The target is an HMA domain-containing protein from Bacillota.

Target sequence: MVQVTLEIDGMMCGMCEAHVGDAIRKQLPEARKVSASAGKGEVRFLLENELPKPMLEHELHRAIDPLGYRLLSVAIGEPEVKKGFFHFGA

Starting nanobody (the binder), numbered sequentially along its chain: QVQLVESGGGLVQAGGSLRLSCAASGSISSIRYMGWYRQAPGKQRELVAVINSRGVTAYADSVEGRSTISSDNAKNTVYLQLSSLKPEDTAVYYCNALSASRSLGGGLDSYWGQGTQVTVSS

Structure prediction before any mutation:
């Protein structure tokens, strides 16, 4: 299991967080615990099986670019497990 | 519940070409990605190429344009065309499928073939 962390430009509000989250879940049904933060310009989610980074980036651009936001970076790493301080749009 | 059968491996001279095939059967409608990996003696298994259900391909840097992955959806088969082969390409080549999981929580299930040996002589 790996954690994917995205930097996204242009996500300004809680409704934008929901739209990005929904787009990622639709494009990557295998994504788990999708969490978007407009304040940080950040989206995080888990994958059970790691995709090759070029394929992952393609899938993410396909989800995010039509919404008019800019995907600035994709980082793949070990999951962070921290209680209660990252809530999607809450 | 996905079975993968590789074929096309063998002995080839340096500079030669081979086409590997991987036929998928079983619950193939759930396959999201198919790919090829290789493992040389004493080394870790490494990605060679991957293709998704829309035909988008991605390659490992180590094969830098000497391989091409393609699919024939009518036959549920993916191919790996290897060209300009070098002795360092000698490895067991494994087919992989990542299939949508039916279990709670989603994710991808990974299926592997038994592998096909590619040997490149100088």
């Amino acid at each position: 299991m790996v954690q994917v962390t995205l930097e996204i430009d242009g996500m300004m509000c809680g409704m934008c967080e929901a739209h990005v989250g929904d787009a990622i879940r639709k494009q990557l049904p295998e994504a788990r615990k999708v969490s978007a933060s407009a304040g940080k310009g950040e989206v995080r989610f888990l994958l059970e099986n790691e995709l090759p980074k070029p394929m992952l980036e393609h899938e993410l651009h396909r989800a995010i670019d039509p919404l008019g936001y800019r995907l600035l970076s994709v980082a793949i790493g070990e999951p962070e497990v921290k209680k209660g301080f990252f809530h999607f749009g809450a | 519940q996905v079975q993968l059968v590789e074929s096309g491996g063998g002995l080839v001279q340096a500079g030669g070409s081979l086409r590997l095939s991987c036929a998928a059967s079983g619950s193939i409608s759930s396959i999201r990605y198919m790919g090829w990996y290789r493992q040389a003696p004493g080394k870790q298994r490494e990605l060679v190429a991957v293709i998704n259900s829309r035909g988008v391909t991605a390659y490992a840097d180590s094969v830098e344009g000497r391989s091409t992955i393609s699919s024939d959806n009518a036959k549920n088969t993916v191919y790996l065309q290897l060209s300009s082969l070098k002795p360092e390409d000698t490895a067991v080549y494994y087919c992989n499928a990542l299939s949508a999981s039916r279990s709670l929580g989603g994710g991808l299930d990974s299926y592997w073939g038994q592998g096909t040996q590619v040997t490149v002589s100088s």

No experimental measurements are used here, so every structure and every effect on binding is a computational prediction.

## Trial 1: positions 32 and 108

The starting design, which serves as the first parent, receives two changes: arginine 32 to lysine in CDR1 and leucine 108 to phenylalanine in CDR3. Arg32 rests against target Pro29 and forms a salt bridge with Glu30, while Leu108 contacts target Glu30 and makes a backbone hydrogen bond to Asn49.

Predicted binding is greatly improved, and the variant becomes the parent. Lys32 keeps the salt bridge but leaves Pro29. Phe108 retains the leucine's contacts and also reaches target Leu47, suggesting that the larger ring covers more hydrophobic surface, although neither change is tested alone. Elsewhere, binder Ala58 and Leu98 gain contact with target Pro54 and Leu51, respectively, and binder Val56 loses Met55.

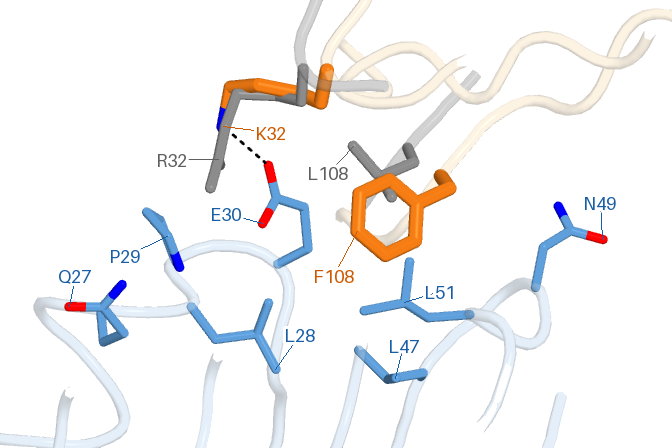
Leucine 108 to phenylalanine and arginine 32 to lysine near target Pro29, Glu30, Leu47 and Asn49, with old side chains gray, new ones orange and target residues blue. Throughout, dashed lines are the polar contacts of just the one model drawn; some don't hold up in repeat predictions, and the text doesn't count them.

## Trial 2: positions 107 and 108

In CDR3, the changes are glycine 107 to alanine and phenylalanine 108 to valine. Gly107 only grazes target Glu30, Arg32 and Glu48, whereas Phe108 lies against Glu30 and Leu47.

The variant ranks far worse and is discarded. No reliable complex is modelled, so any explanation is tentative: valine may be too short to replace the ring, or alanine may restrict a turn that needs glycine.

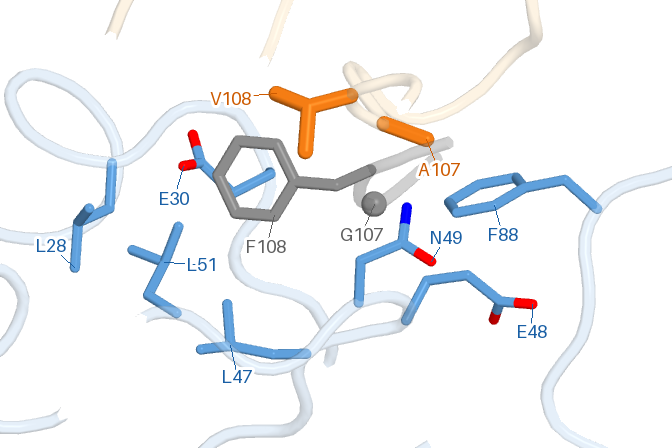
Phenylalanine 108 to valine and glycine 107 to alanine beside target Glu30, Leu47 and Glu48.

## Trial 3: positions 32 and 108

Changing lysine 32 to isoleucine and phenylalanine 108 to alanine alters both the binder's salt bridge to target Glu30 and the ring against Leu47.

The predicted loss is large, and the parent stays. The binding arrangement is uncertain, but isoleucine cannot pair with a carboxylate and alanine offers little hydrophobic surface, so either change could be responsible.

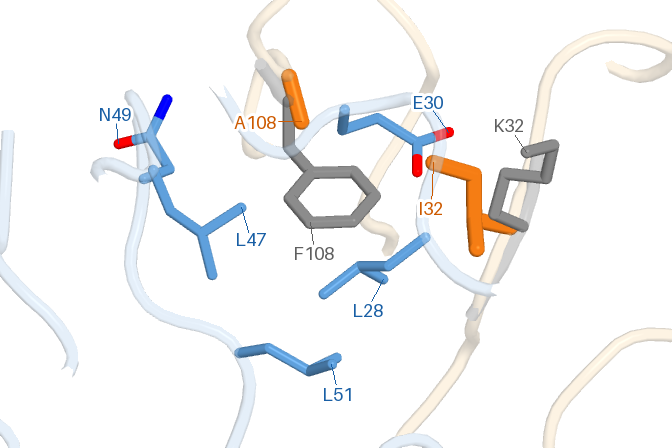
Phenylalanine 108 to alanine and lysine 32 to isoleucine, overlaid on the parent's pose near target Glu30 and Leu47.

## Trial 4: positions 59 and 106

This trial combines tyrosine 59 to leucine in CDR2 with glycine 106 to isoleucine in CDR3. Tyr59 has marginal contact with target Pro54, as does Gly106 with target Arg32 and Glu48.

Predicted binding is sharply reduced, and neither change is kept. The variant cannot be placed with confidence, and such faint contacts do not explain the loss. A branched side chain may distort the glycine-rich loop.

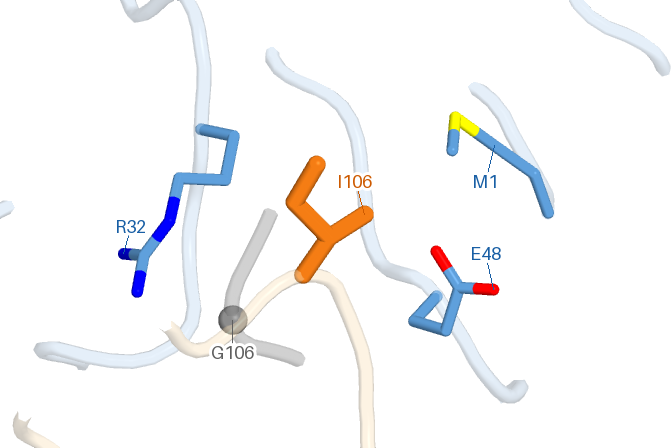
Glycine 106 to isoleucine, superimposed on the parent's pose near target Arg32 and Glu48.

## Trial 5: positions 54 and 100

The changes are arginine 54 to glutamate in CDR2 and alanine 100 to serine in CDR3. Arg54 sits near the like charge of target Arg62, and Ala100 just brushes target Glu30.

The pair is predicted to strengthen binding and is carried forward. Glu54 forms a salt bridge with Arg62, turning a likely repulsion into an attraction. Ser100 fits against Glu30 and hydrogen bonds to it, and binder Lys32 gains packing there too. Both changes suit the local charges, but their contributions cannot be separated.

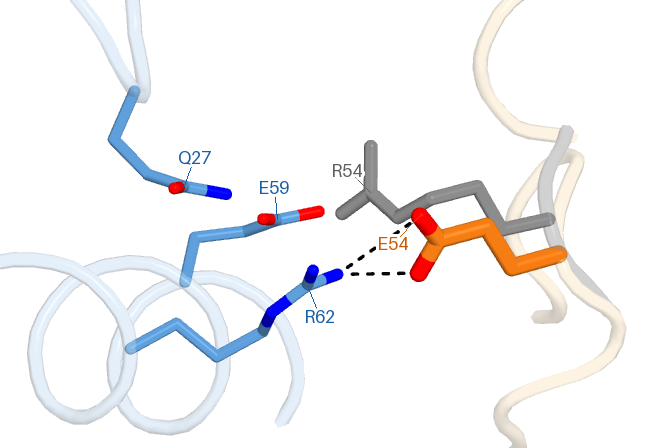
Arginine 54 to glutamate beside target Glu59 and Arg62.

## Trial 6: positions 59 and 98

Here tyrosine 59 to lysine accompanies leucine 98 to phenylalanine in CDR3. Tyr59 lies at the edge of target Pro54, and Leu98 meets target Leu51.

A large predicted loss leaves the parent in place. No dependable model of the complex emerges. The ring may crowd Leu51, or Tyr59, now replaced in two poorly ranked variants, may support the nanobody's own structure.

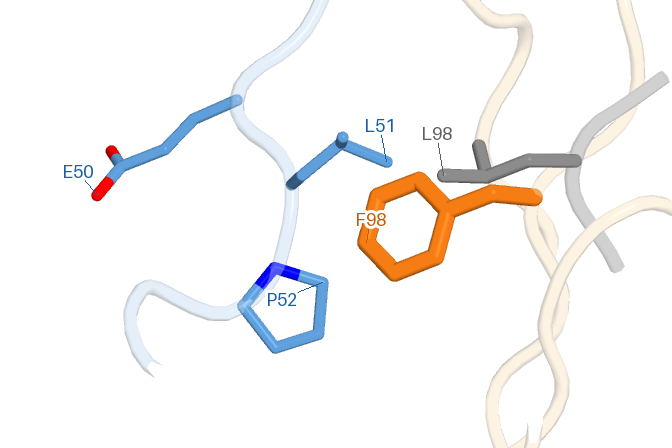
Leucine 98 to phenylalanine near target Glu50, Leu51 and Pro52.

## Trial 7: positions 51 and 100

Two glycines enter the binder: isoleucine 51 to glycine in CDR2 and serine 100 to glycine. Ile51 scarcely reaches target Met55, while Ser100 hydrogen bonds to target Glu30.

This design ranks much worse and is set aside. Gly51 remains marginal, Gly100 barely meets Glu30, and binder Phe108 loses both its packing on target Leu47 and a backbone hydrogen bond with Glu48. The missing hydroxyl may loosen CDR3, though removing the normally inward-facing isoleucine could also destabilize the fold.

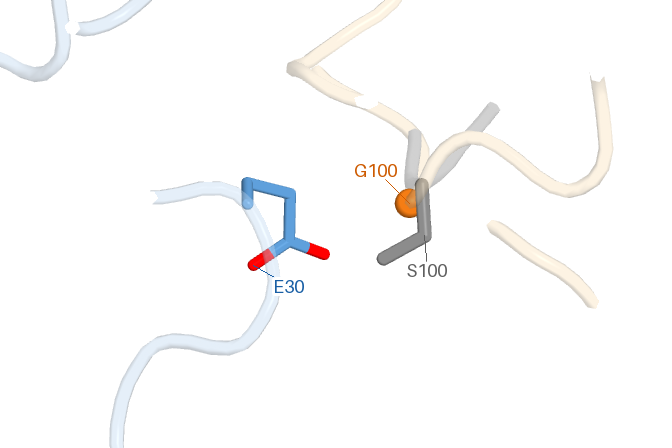
Serine 100 to glycine next to target Glu30.

## Trial 8: positions 107 and 108

Glycine 107 to isoleucine is paired with phenylalanine 108 to tyrosine. Gly107 skims target Glu30 and Glu48; Phe108 contacts Glu30 and Leu47, with backbone bonds to Glu48 and Asn49.

These changes are predicted to weaken binding greatly and are dropped. With no trustworthy pose, the cause is unresolved, but bulk at 107 or an added hydroxyl at 108 might disturb the loop's fit.

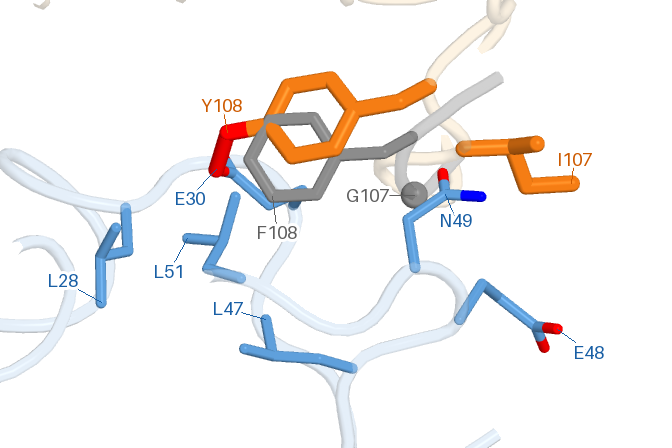
Phenylalanine 108 to tyrosine and glycine 107 to isoleucine near target Glu30, Leu47, Glu48 and Asn49.

## Trial 9: positions 107 and 108

The same residues, lying by target Glu30, Leu47 and Glu48, now change from glycine 107 to histidine and phenylalanine 108 to asparagine.

Predicted binding is again much reduced, so the parent stands. The binder's placement is unreliable. Polar asparagine is probably a poor partner for Leu47, and histidine adds bulk where the parent has no side chain.

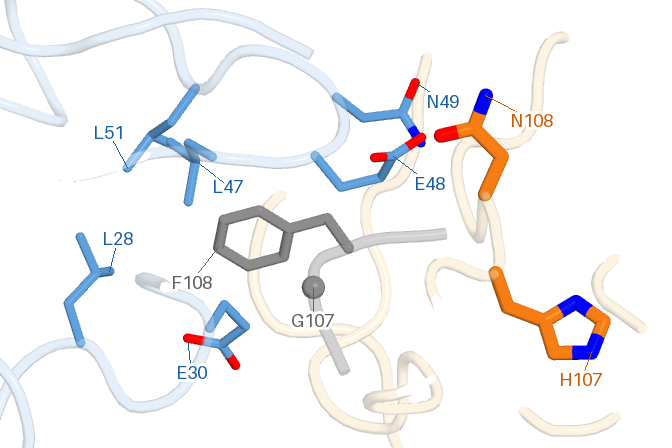
Phenylalanine 108 to asparagine and glycine 107 to histidine, overlaid on the parent's pose by target Glu30, Leu47 and Glu48.

## Trial 10: positions 33 and 109

The changes are tyrosine 33 to histidine in CDR1 and aspartate 109 to leucine in CDR3. Tyr33 lies against target Leu51, Met55 and Glu59 and hydrogen bonds to the glutamate; Asp109 hardly touches target Asn49.

The variant ranks far below the parent and is not retained. It yields no convincing complex. Histidine may be too short and polar to cover the hydrophobic residues while reaching Glu59, but an effect of Leu109 cannot be excluded.

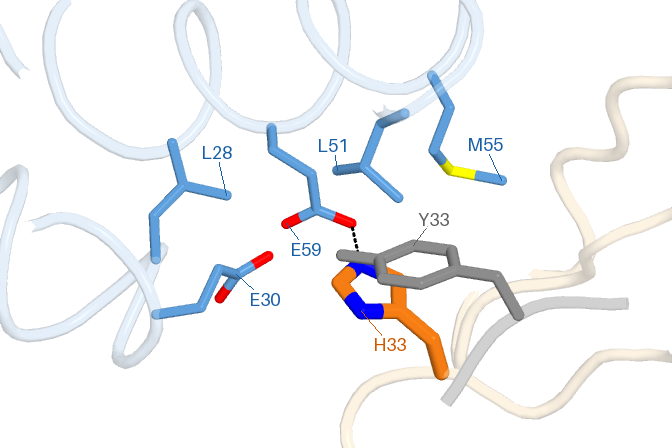
Tyrosine 33 to histidine near target Leu51, Met55 and Glu59.

## Trial 11: positions 53 and 104

Serine 53 to lysine in CDR2 and leucine 104 to tyrosine in CDR3 replace residues that have no persistent contact with the target.

The result is a predicted gain, and this variant becomes the parent. Lys53 likewise stays clear, but Tyr104 settles against target Arg25, and binder Gly105 gains a backbone hydrogen bond with target Pro29. Aromatic rings often pack well against arginine, making tyrosine the more plausible contributor, though it is not isolated.

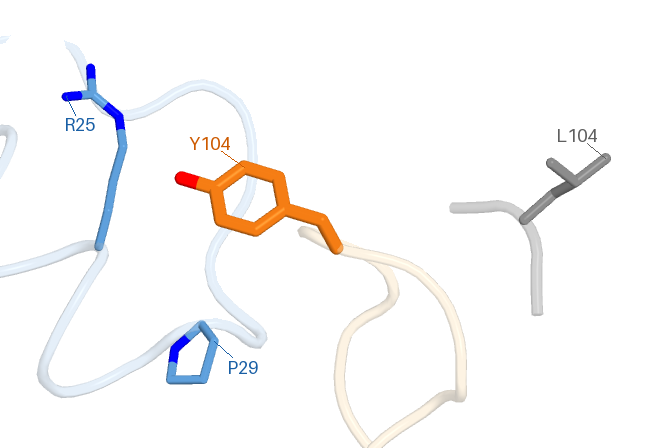
Leucine 104 to tyrosine near target Arg25 and Pro29, with the earlier binder overlaid on the new pose.

## Trial 12: positions 100 and 104

This trial changes serine 100 to asparagine and tyrosine 104 to arginine. Ser100 hydrogen bonds to target Glu30, and Tyr104 rests on target Arg25.

Predicted binding falls steeply, and the parent is kept. Asn100 touches Glu30 without the hydrogen bond, Arg104 finds no stable partner, and binder Gly105 loses its bond to Pro29. Asparagine may have the wrong reach, while Arg25 may repel the new arginine.

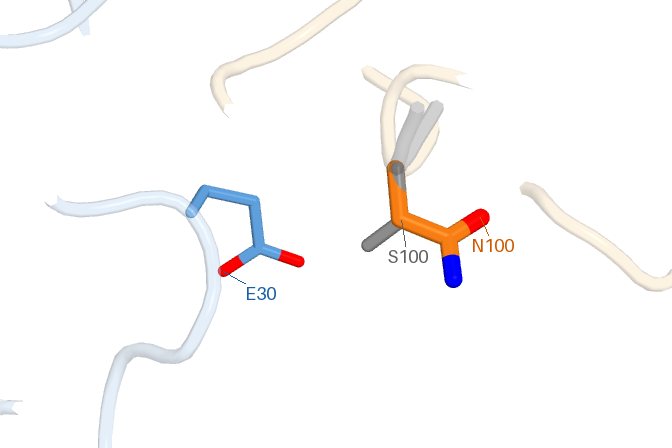
Serine 100 to asparagine beside target Glu30.

## Trial 13: positions 107 and 110

Within CDR3, glycine 107 to arginine is combined with serine 110 to glycine. In the current parent, Gly107 makes a backbone hydrogen bond with target Glu30, and Ser110 contacts target Asn49.

The design ranks far worse and is rejected. Arg107 lies against target Glu48 without the Glu30 bond, and Gly110 only grazes Asn49. Binder Ser100 loses packing on Glu30, Gly105 its bond to Pro29, and Phe108 its contact with Leu47. These scattered losses suggest a displaced loop, consistent with the poor ranking of every variant replacing Gly107.

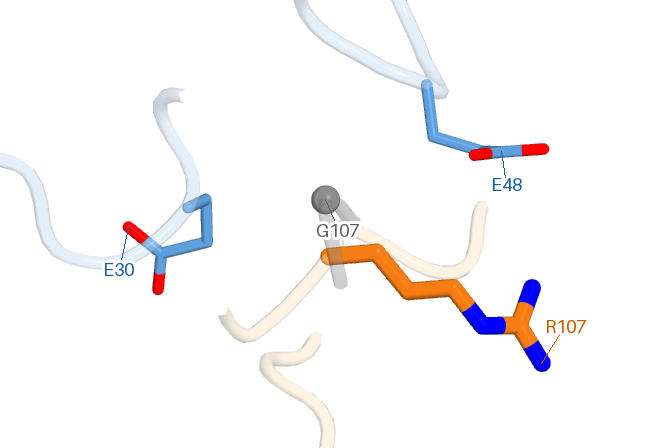
Glycine 107 to arginine near target Glu30 and Glu48.

## Trial 14: positions 104 and 108

Tyrosine 104 to arginine and phenylalanine 108 to tyrosine alter the rings that meet target Arg25 and Leu47, respectively.

A large predicted loss follows, and both changes are discarded. Arg104 again makes no lasting contact. Tyr108 keeps the ring's packing and the Asn49 bond and adds a hydrogen bond to Glu30, but loses the backbone bond with Glu48. Binder Lys32 and Ser100 lose packing on Glu30, and Gly105 loses its Pro29 bond. The new hydrogen bond apparently cannot offset these disruptions, whichever change causes them.

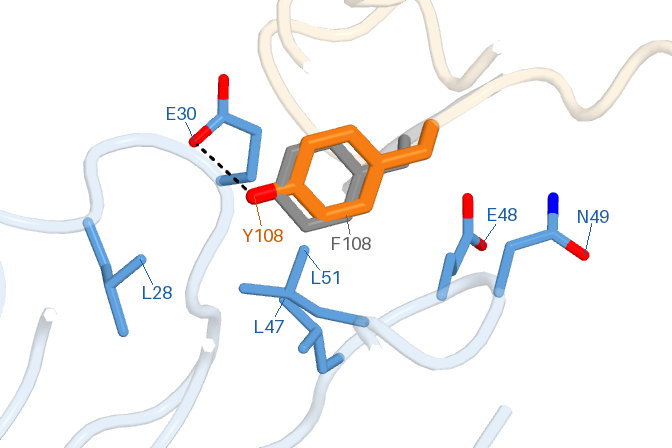
Phenylalanine 108 to tyrosine among target Glu30, Leu47, Glu48 and Asn49.

## Trial 15: positions 32 and 105

The changes are lysine 32 to isoleucine and glycine 105 to asparagine. Lys32 forms a salt bridge with target Glu30, and the Gly105 backbone bonds to target Pro29.

The pair is predicted to weaken binding severely, and the parent remains. As in the earlier Ile32 variant, no pose is well supported. Loss of the charge pair is a plausible common cause, though asparagine could also perturb CDR3.

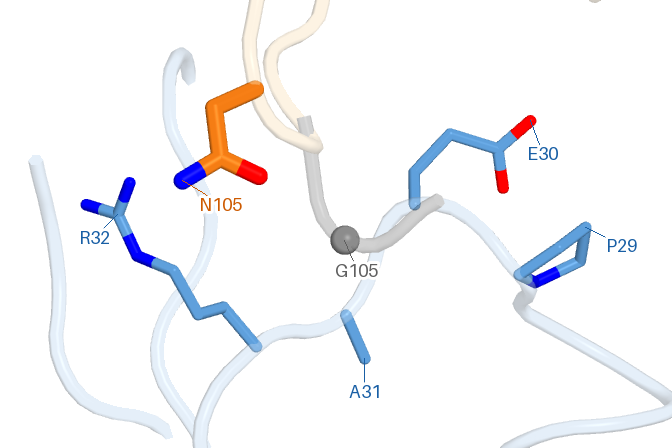
Glycine 105 to asparagine, superimposed on the parent's pose near target Pro29, Glu30 and Arg32.

## Trial 16: positions 57 and 105

Threonine 57 to serine in CDR2 accompanies glycine 105 to isoleucine. Thr57 lightly touches target Met55, while Gly105 makes its backbone bond with target Pro29.

Predicted binding is reduced, and the variant is not adopted. Ser57 has no consistent contact, and Ile105 exchanges the Pro29 bond for a backbone hydrogen bond to target Arg32. The side chain may push the loop into a less favorable position, although Ser57 could contribute to the loss.

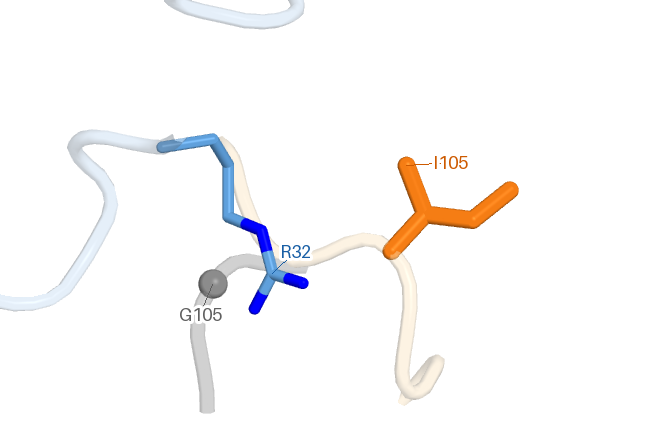
Glycine 105 to isoleucine near target Arg32, with the parent overlaid on the variant's pose.

## The final design and the target's preferences

The best design comes from trial 11 and carries Lys32, Lys53, Glu54, Ser100, Tyr104 and Phe108. It ranks far better than the start, with moderate confidence in the predicted interface.

Final sequence: QVQLVESGGGLVQAGGSLRLSCAASGSISSIKYMGWYRQAPGKQRELVAVINKEGVTAYADSVEGRSTISSDNAKNTVYLQLSSLKPEDTAVYYCNALSSSRSYGGGFDSYWGQGTQVTVSS

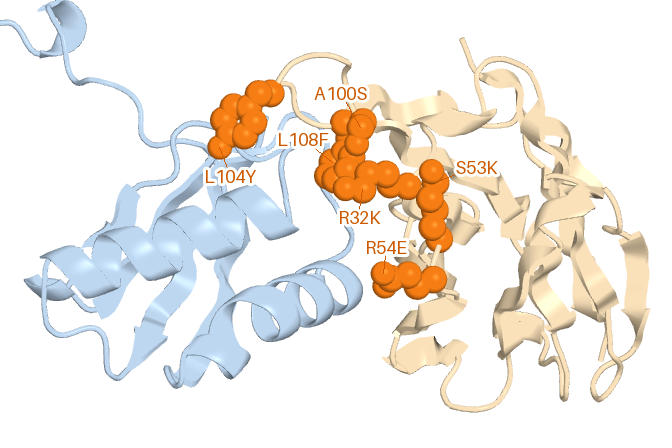
The final complex, with the target pale blue, the binder pale orange and side chains that differ from the start as orange spheres.

Because changes always come in pairs, preferences at single positions remain inferences. Around target Glu30, the predictions favor a positive charge at binder position 32, a small hydroxyl at 100 and phenylalanine at 108, which also covers target Leu47 and bonds through its backbone to Glu48 and Asn49. They favor an acid at 54 opposite target Arg62 and an aromatic ring at 104 against Arg25. The hydrophobic surface of target Leu51, Pro52, Pro54 and Met55 is covered by binder Tyr33, Leu47, Val50, Asn52, Ala58 and Leu98, with Tyr33 also hydrogen bonding to target Glu59.

The predictions disfavor positive charges facing the target's Arg25 and Arg62, removal of the charge at binder position 32, and smaller or more polar residues at 33 and 108. They also favor keeping glycine at 105 to 107, which probably lets CDR3 lie close enough to bond with the backbone of target Pro29 and Glu30.